The target was ribonuclease H from Actinomycetes.

Target sequence: MITVSTDGSCLKNPGGAIGWAWVNHAGPSMSGGEISGTNQIAELRALLEAVIAHPGSEALLIESDSQYAIKCASEWLPGWKRRGWKTASGGAVQNLELVQGIDRAITERSGPVRFRWVRGHVGNYFNEMADKLAGEAARAVAAAPEPAAPWRGSESPSPQTRPKGLEPEPDLTLF

Starting minibinder sequence: SLKELITGYRYAAKQIALTLKQIAELTKKSGKPLSKKAQKAFGKILARRMATLKYYYKKILKQ

All structures and binding effects described here were predicted by computation rather than measured.

The first step applied Leu18Lys + Tyr55Trp to the binder. Leu18 had no steady target contact, while Tyr55 rested on target Pro28. The variant was a better predicted binder and became the reference. Trp55 still lay on Pro28, and Lys18 sat near the like-charged target Arg45. A broader ring against the proline was the likelier benefit, although neither change was tested alone.

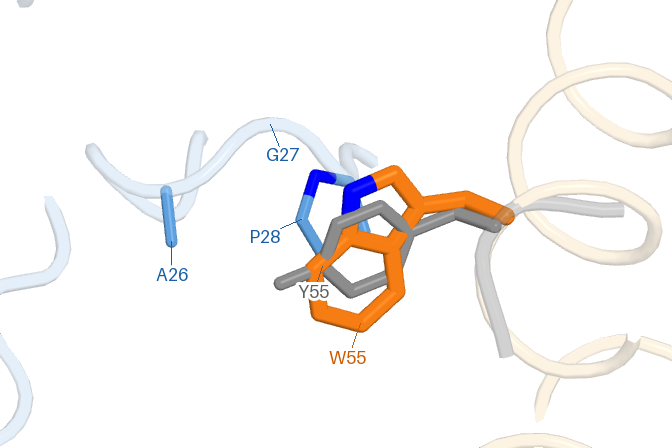
Tyr55Trp beside target Ala26, Gly27 and Pro28, with the old side chain gray, the new one orange and target residues blue. Each close-up shows one of several predicted models, with close polar atoms joined by dashes; a bond that most other predictions lack is treated as absent in the text.

Lys44Ala removed a second-helix side chain that packed against target Glu136 and formed a salt bridge with it. Predicted binding was about the same, so the reference stood. Ala44 made no steady contact, suggesting that the bridge contributed little.

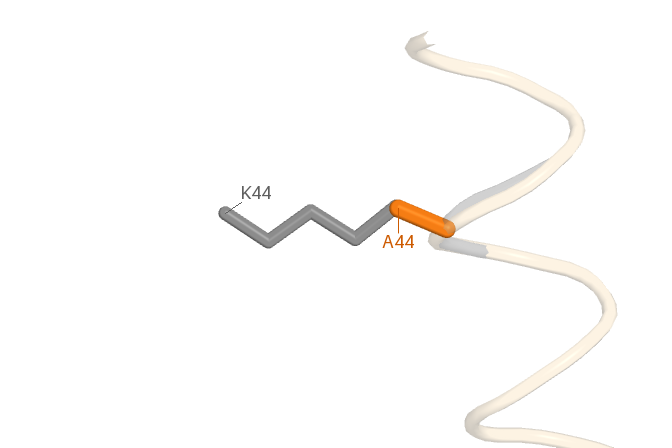
Lys44Ala, with the old binder laid onto the new pose and no target residue near enough to draw.

Thr7Asn altered a first-helix residue lying against target Pro55. This gave a poorer predicted binder and was dropped. Asn7 kept the contact, but its polar amide may have suited the proline ring less than threonine's methyl group did.

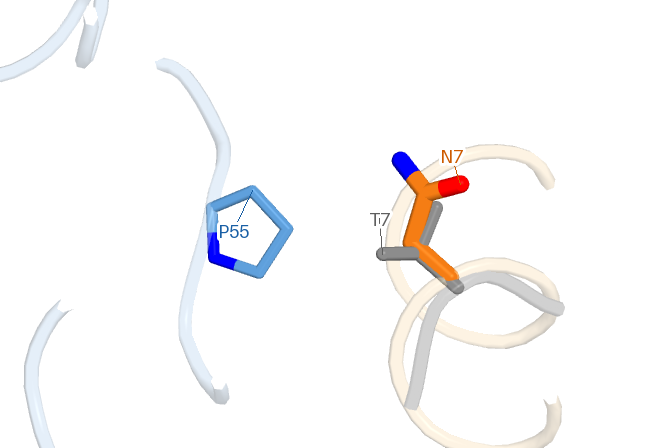
Thr7Asn beside target Pro55.

Pro33Gln + Lys44Leu replaced a loop proline with no steady target contact and the lysine paired with target Glu136. The result was a comparable predicted binder and was not kept. Gln33 grazed target Pro145, Leu44 grazed Glu136, and binder Ile45 lost its contact with target Ala137. Again the salt bridge appeared dispensable.

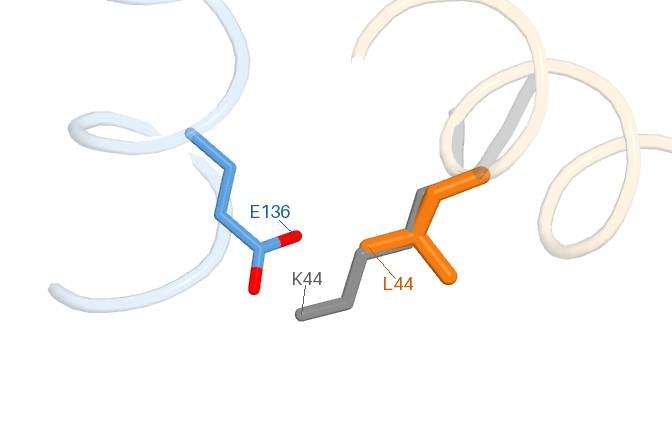
Lys44Leu beside target Glu136.

Tyr11Met + Gln15Glu came next. Tyr11 hydrogen-bonded to target Trp22 and Glu49 and packed against Trp22, Met30, Ile52 and Ala53; Gln15 lay on target Trp20 and Met30 and also bonded to Glu49. The variant was a far poorer predicted binder and was discarded. The pose shifted, Met11 reached only Ile52, and Glu15 kept its packing but brought a negative charge close to Glu49. Lost hydrogen bonds, reduced packing and repulsion could all have contributed.

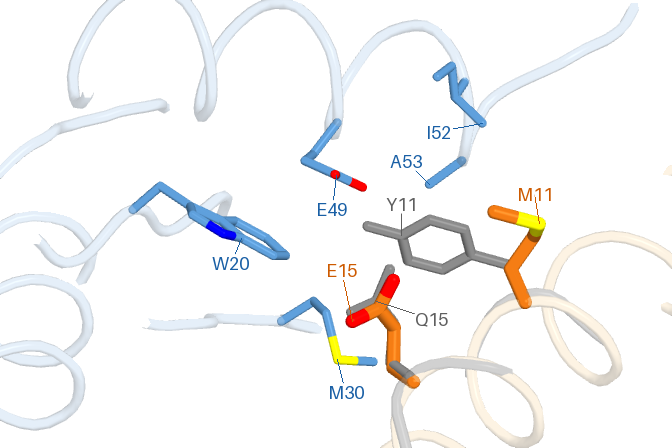
Tyr11Met + Gln15Glu among target Trp20, Met30, Glu49, Ile52 and Ala53, with the old binder laid onto the new pose.

Arg48Lys exchanged a residue that touched target Leu133, formed a salt bridge with target Glu136 and lay near the like-charged target Lys132. The variant was neither a better nor a poorer predicted binder, and Arg48 stayed. Lysine preserved both the packing and the bridge, probably making the two interchangeable.

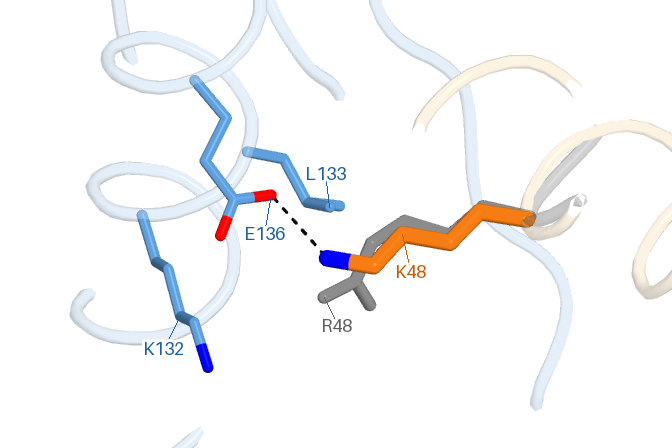
Arg48Lys beside target Lys132, Leu133 and Glu136.

Trp55Lys replaced the ring resting on target Pro28. A much poorer predicted binder resulted, and tryptophan was retained. The pose moved, and Lys55 only brushed target Gly27 and Pro28. A flexible, charged chain presumably could not supply the flat face that an aromatic ring offers a proline.

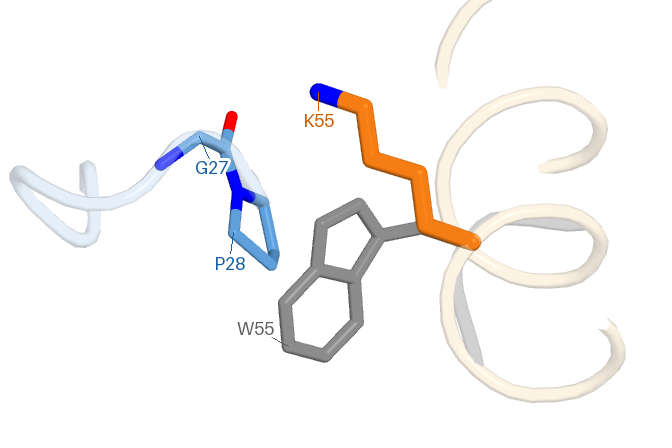
Trp55Lys near target Gly27 and Pro28, with the old binder laid onto the new pose.

Arg49Gln changed a second-helix residue that packed on target Met30 and hydrogen-bonded to the backbone of target Ser31. This step produced a better predicted binder, which became the reference. Gln49 kept both interactions, while binder Arg48 lost its bridge to target Glu136 and binder Tyr56 loosened from target Pro28. The contacts did not explain the gain, though a neutral side chain may have been easier to bury against this strand.

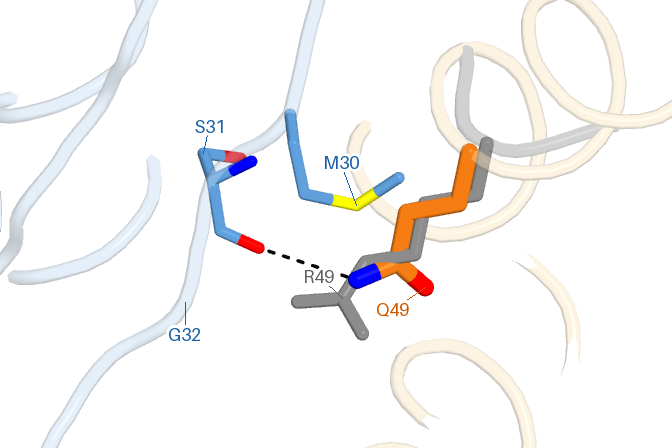
Arg49Gln beside target Met30, Ser31 and Gly32.

Ser30Met enlarged a residue at the end of the first helix that touched target Pro145. It made an equivalent predicted binder and was not adopted. The methionine also reached target Ala144, but extra contact with this loop apparently added little.

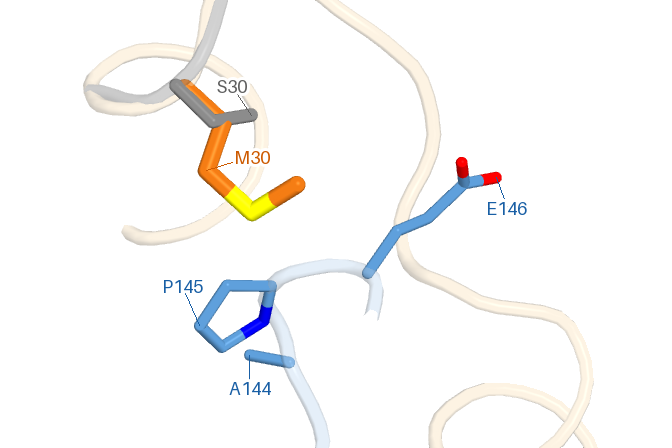
Ser30Met beside target Ala144, Pro145 and Glu146.

Gln15Trp + Gln49Met replaced two glutamines that flanked target Met30. Gln15 also touched target Trp20 and bonded to target Glu49, and Gln49 bonded to the target Ser31 backbone. Predicted binding barely moved, leaving the reference in place. Trp15 kept the glutamine's contacts and added packing on Glu49; Met49 kept its packing but lost the hydrogen bond, and binder Arg48 regained its salt bridge. Either both changes were tolerated or their effects cancelled.

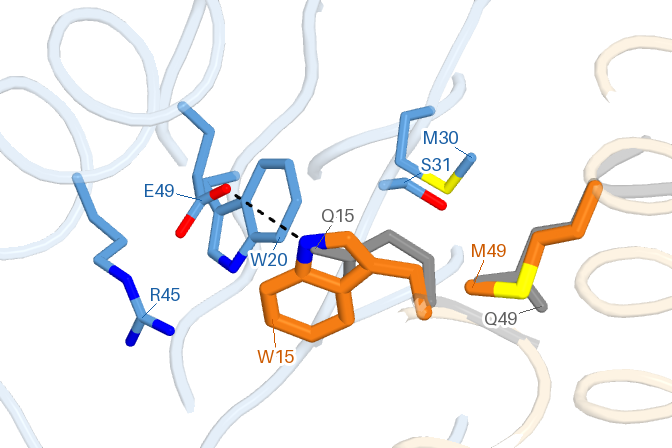
Gln15Trp + Gln49Met among target Trp20, Met30, Ser31, Arg45 and Glu49.

Lys29Glu reversed the charge of a first-helix residue with no steady target contact. The variant was a similar predicted binder and was set aside. Glu29 merely skimmed target Pro147, consistent with a peripheral position.

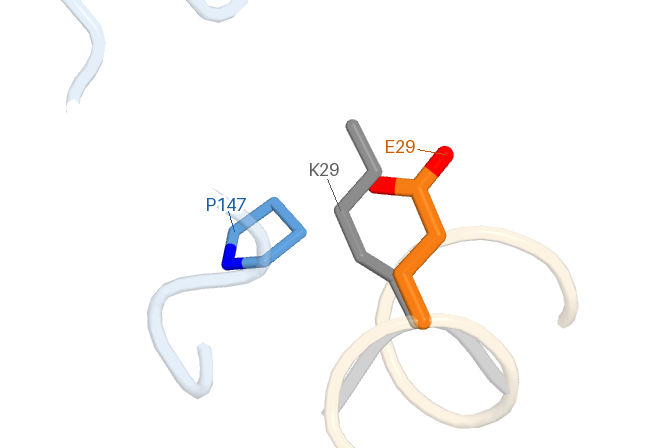
Lys29Glu near target Pro147, with the old binder laid onto the new pose.

Gln49Asn + Trp55Phe shrank both the residue against target Met30 and Ser31 and the ring on target Pro28. The pair made a poorer predicted binder and was rejected. Both residues kept their contacts, including the backbone hydrogen bond. The smaller side chains may have fitted less closely, but their effects could not be separated.

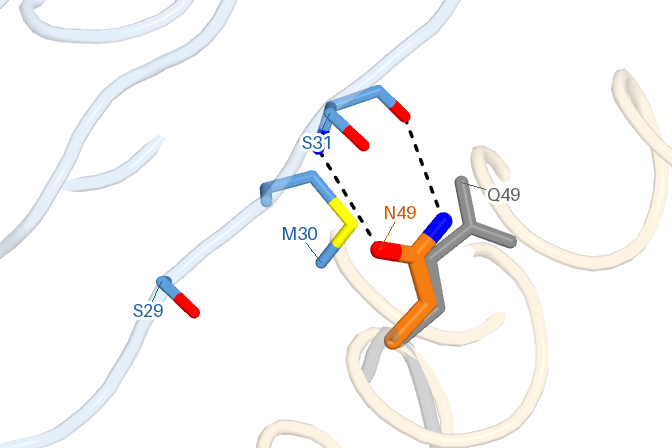
Gln49Asn beside target Ser29, Met30 and Ser31, with the old binder laid onto the new pose.

Glu4Lys reversed a charge near the binder's N-terminus, where Glu4 lay on target Pro55 and Gly56. Predicted binding was essentially unchanged, and Glu4 remained. Lys4 traded that packing for a salt bridge with target Glu58, apparently an even exchange.

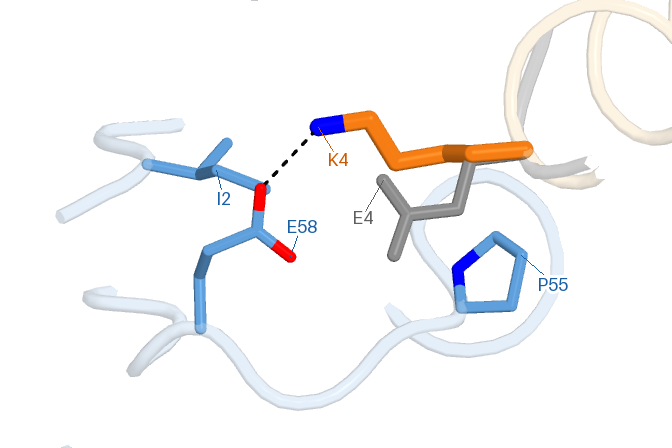
Glu4Lys near target Ile2, Pro55 and Glu58, with the old binder laid onto the new pose.

Tyr56Trp enlarged a ring in only glancing contact with target Trp22, Pro28 and Ala53. The outcome was an equally good predicted binder, which was not carried forward. Trp56 settled against Trp22, and binder Leu34 gained contact with target Pro145, but these additions seemed to matter little.

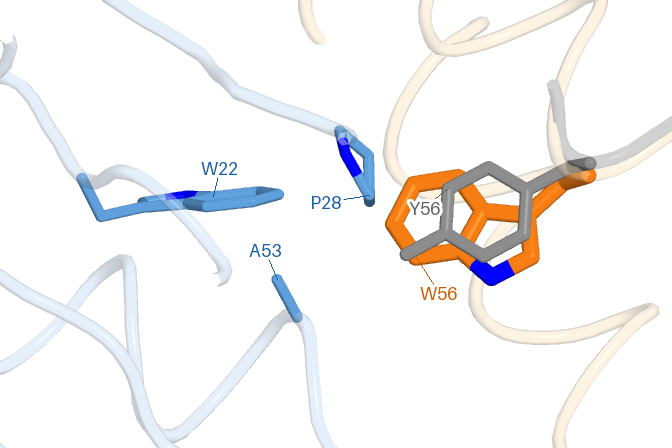
Tyr56Trp beside target Trp22, Pro28 and Ala53.

Ala38Val + Phe42Ile altered the face turned toward a target helix, where Ala38 met Ala143 and Phe42 covered Ala140 and Val141. The variant, a far poorer predicted binder, was discarded. Val38 still met Ala143, but Ile42 scarcely reached Ala140 and had left Val141. Losing the ring was a plausible cause, as was placing two β-branched residues in the binder's helix.

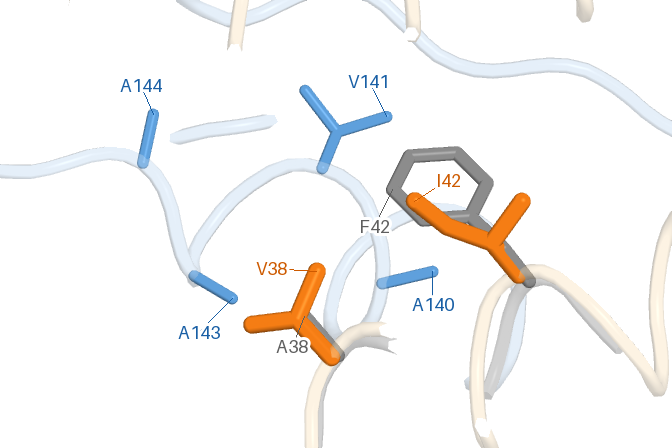
Ala38Val + Phe42Ile beside target Ala140, Val141, Ala143 and Ala144.

Tyr11Ala + Phe42Gly removed the tyrosine bonded to target Trp22 and Glu49 and the phenylalanine covering target Ala140 and Val141. This was a much poorer predicted binder and was not kept. No reliable binding pose emerged, so no new contacts could be assigned. Each helix had probably lost an anchor, and glycine may also have destabilized the second.

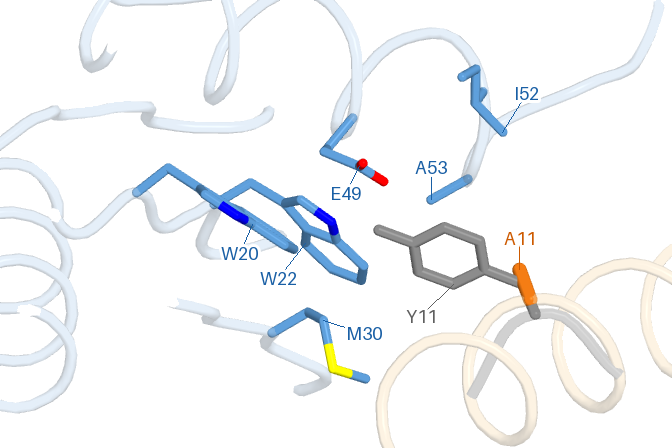
Tyr11Ala among target Trp20, Trp22, Met30, Glu49, Ile52 and Ala53, with the variant laid onto the earlier design's pose.

Glu4Leu + Ile45Trp changed the residue on target Pro55 and Gly56 and the one on target Ala137. Together they gave a far poorer predicted binder, and the reference held. Leu4 touched only Pro55, while Trp45 hydrogen-bonded to target Ser31 and packed on Ala137 and Ala140. Some contacts appeared elsewhere, but binder Thr7, Gln22 and Phe42 lost theirs with target Pro55, Gly33 and Ala140, respectively. The bulky indole may have displaced its neighbors, though it was not tested alone.

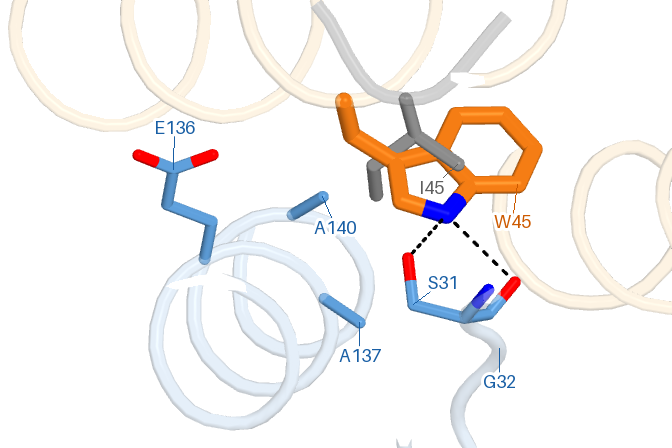
Ile45Trp beside target Ser31, Gly32, Glu136, Ala137 and Ala140.

Ser30Thr + Gln49Thr replaced the serine on target Pro145 and the glutamine against target Met30 and Ser31. A poorer predicted binder emerged and was dropped. Both threonines kept the packing, but Thr49 lacked the bond to Ser31, and new hydrogen bonds from binder Ser35 and Tyr56 did not compensate. Since the Met49 variant had also lacked that bond without penalty, threonine's short, branched shape was a likelier cause, although Thr30 could not be excluded.

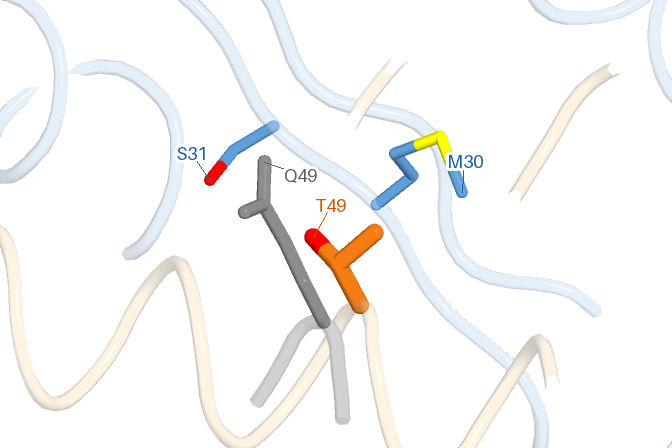
Gln49Thr beside target Met30 and Ser31.

Arg48Leu replaced an arginine that by then only grazed target Leu133. The variant was about as good a predicted binder as the reference, which was retained. Leu48 packed on target Met30 and Leu133, suggesting that this position accepted nonpolar and charged side chains alike.

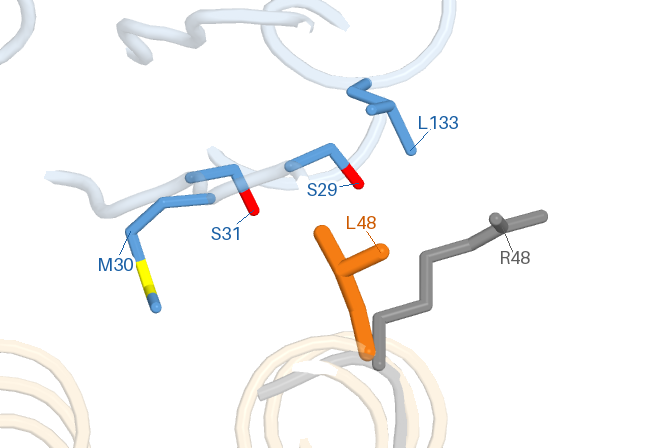
Arg48Leu near target Ser29, Met30, Ser31 and Leu133, with the old binder laid onto the new pose.

The best design carried Leu18Lys + Tyr55Trp + Arg49Gln. It was a far better predicted binder than the starting design, and its interface was modelled with confidence.

Final sequence: SLKELITGYRYAAKQIAKTLKQIAELTKKSGKPLSKKAQKAFGKILARQMATLKWYYKKILKQ

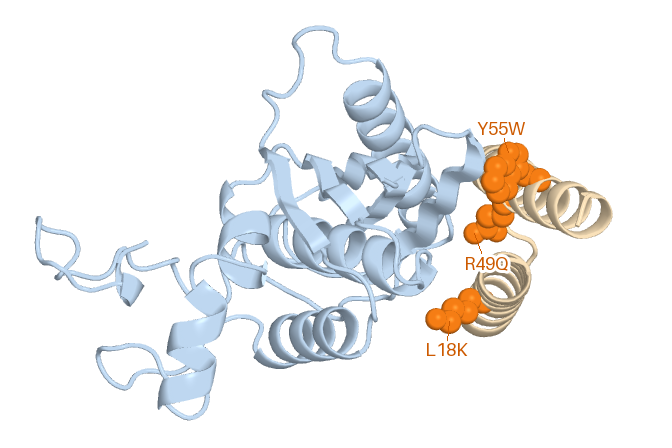
The final complex, with the target pale blue, the binder pale orange and side chains that differ from the start as orange spheres.

Overall, the predictions favored aromatic residues at three binder positions: Tyr11 hydrogen-bonding to target Trp22 and Glu49, Phe42 over target Ala140 and Val141, and Trp55 on target Pro28. The evidence for Tyr11 and Phe42 came only from paired changes. Binder position 49 favored a fairly long, neutral side chain, with glutamine preferred to arginine against target Met30 and Ser31. Position 7 favored threonine over asparagine, and both residues tolerated at position 15 were uncharged hydrogen-bond donors to target Glu49. Salt bridges to target Glu136 and extra contacts at the periphery brought no clear predicted gain. The predictions argued against lysine at binder position 55 and, less certainly because the changes were paired, against removing the rings at 11 and 42, an acid at 15, a bulky ring at 45 and short side chains at 49.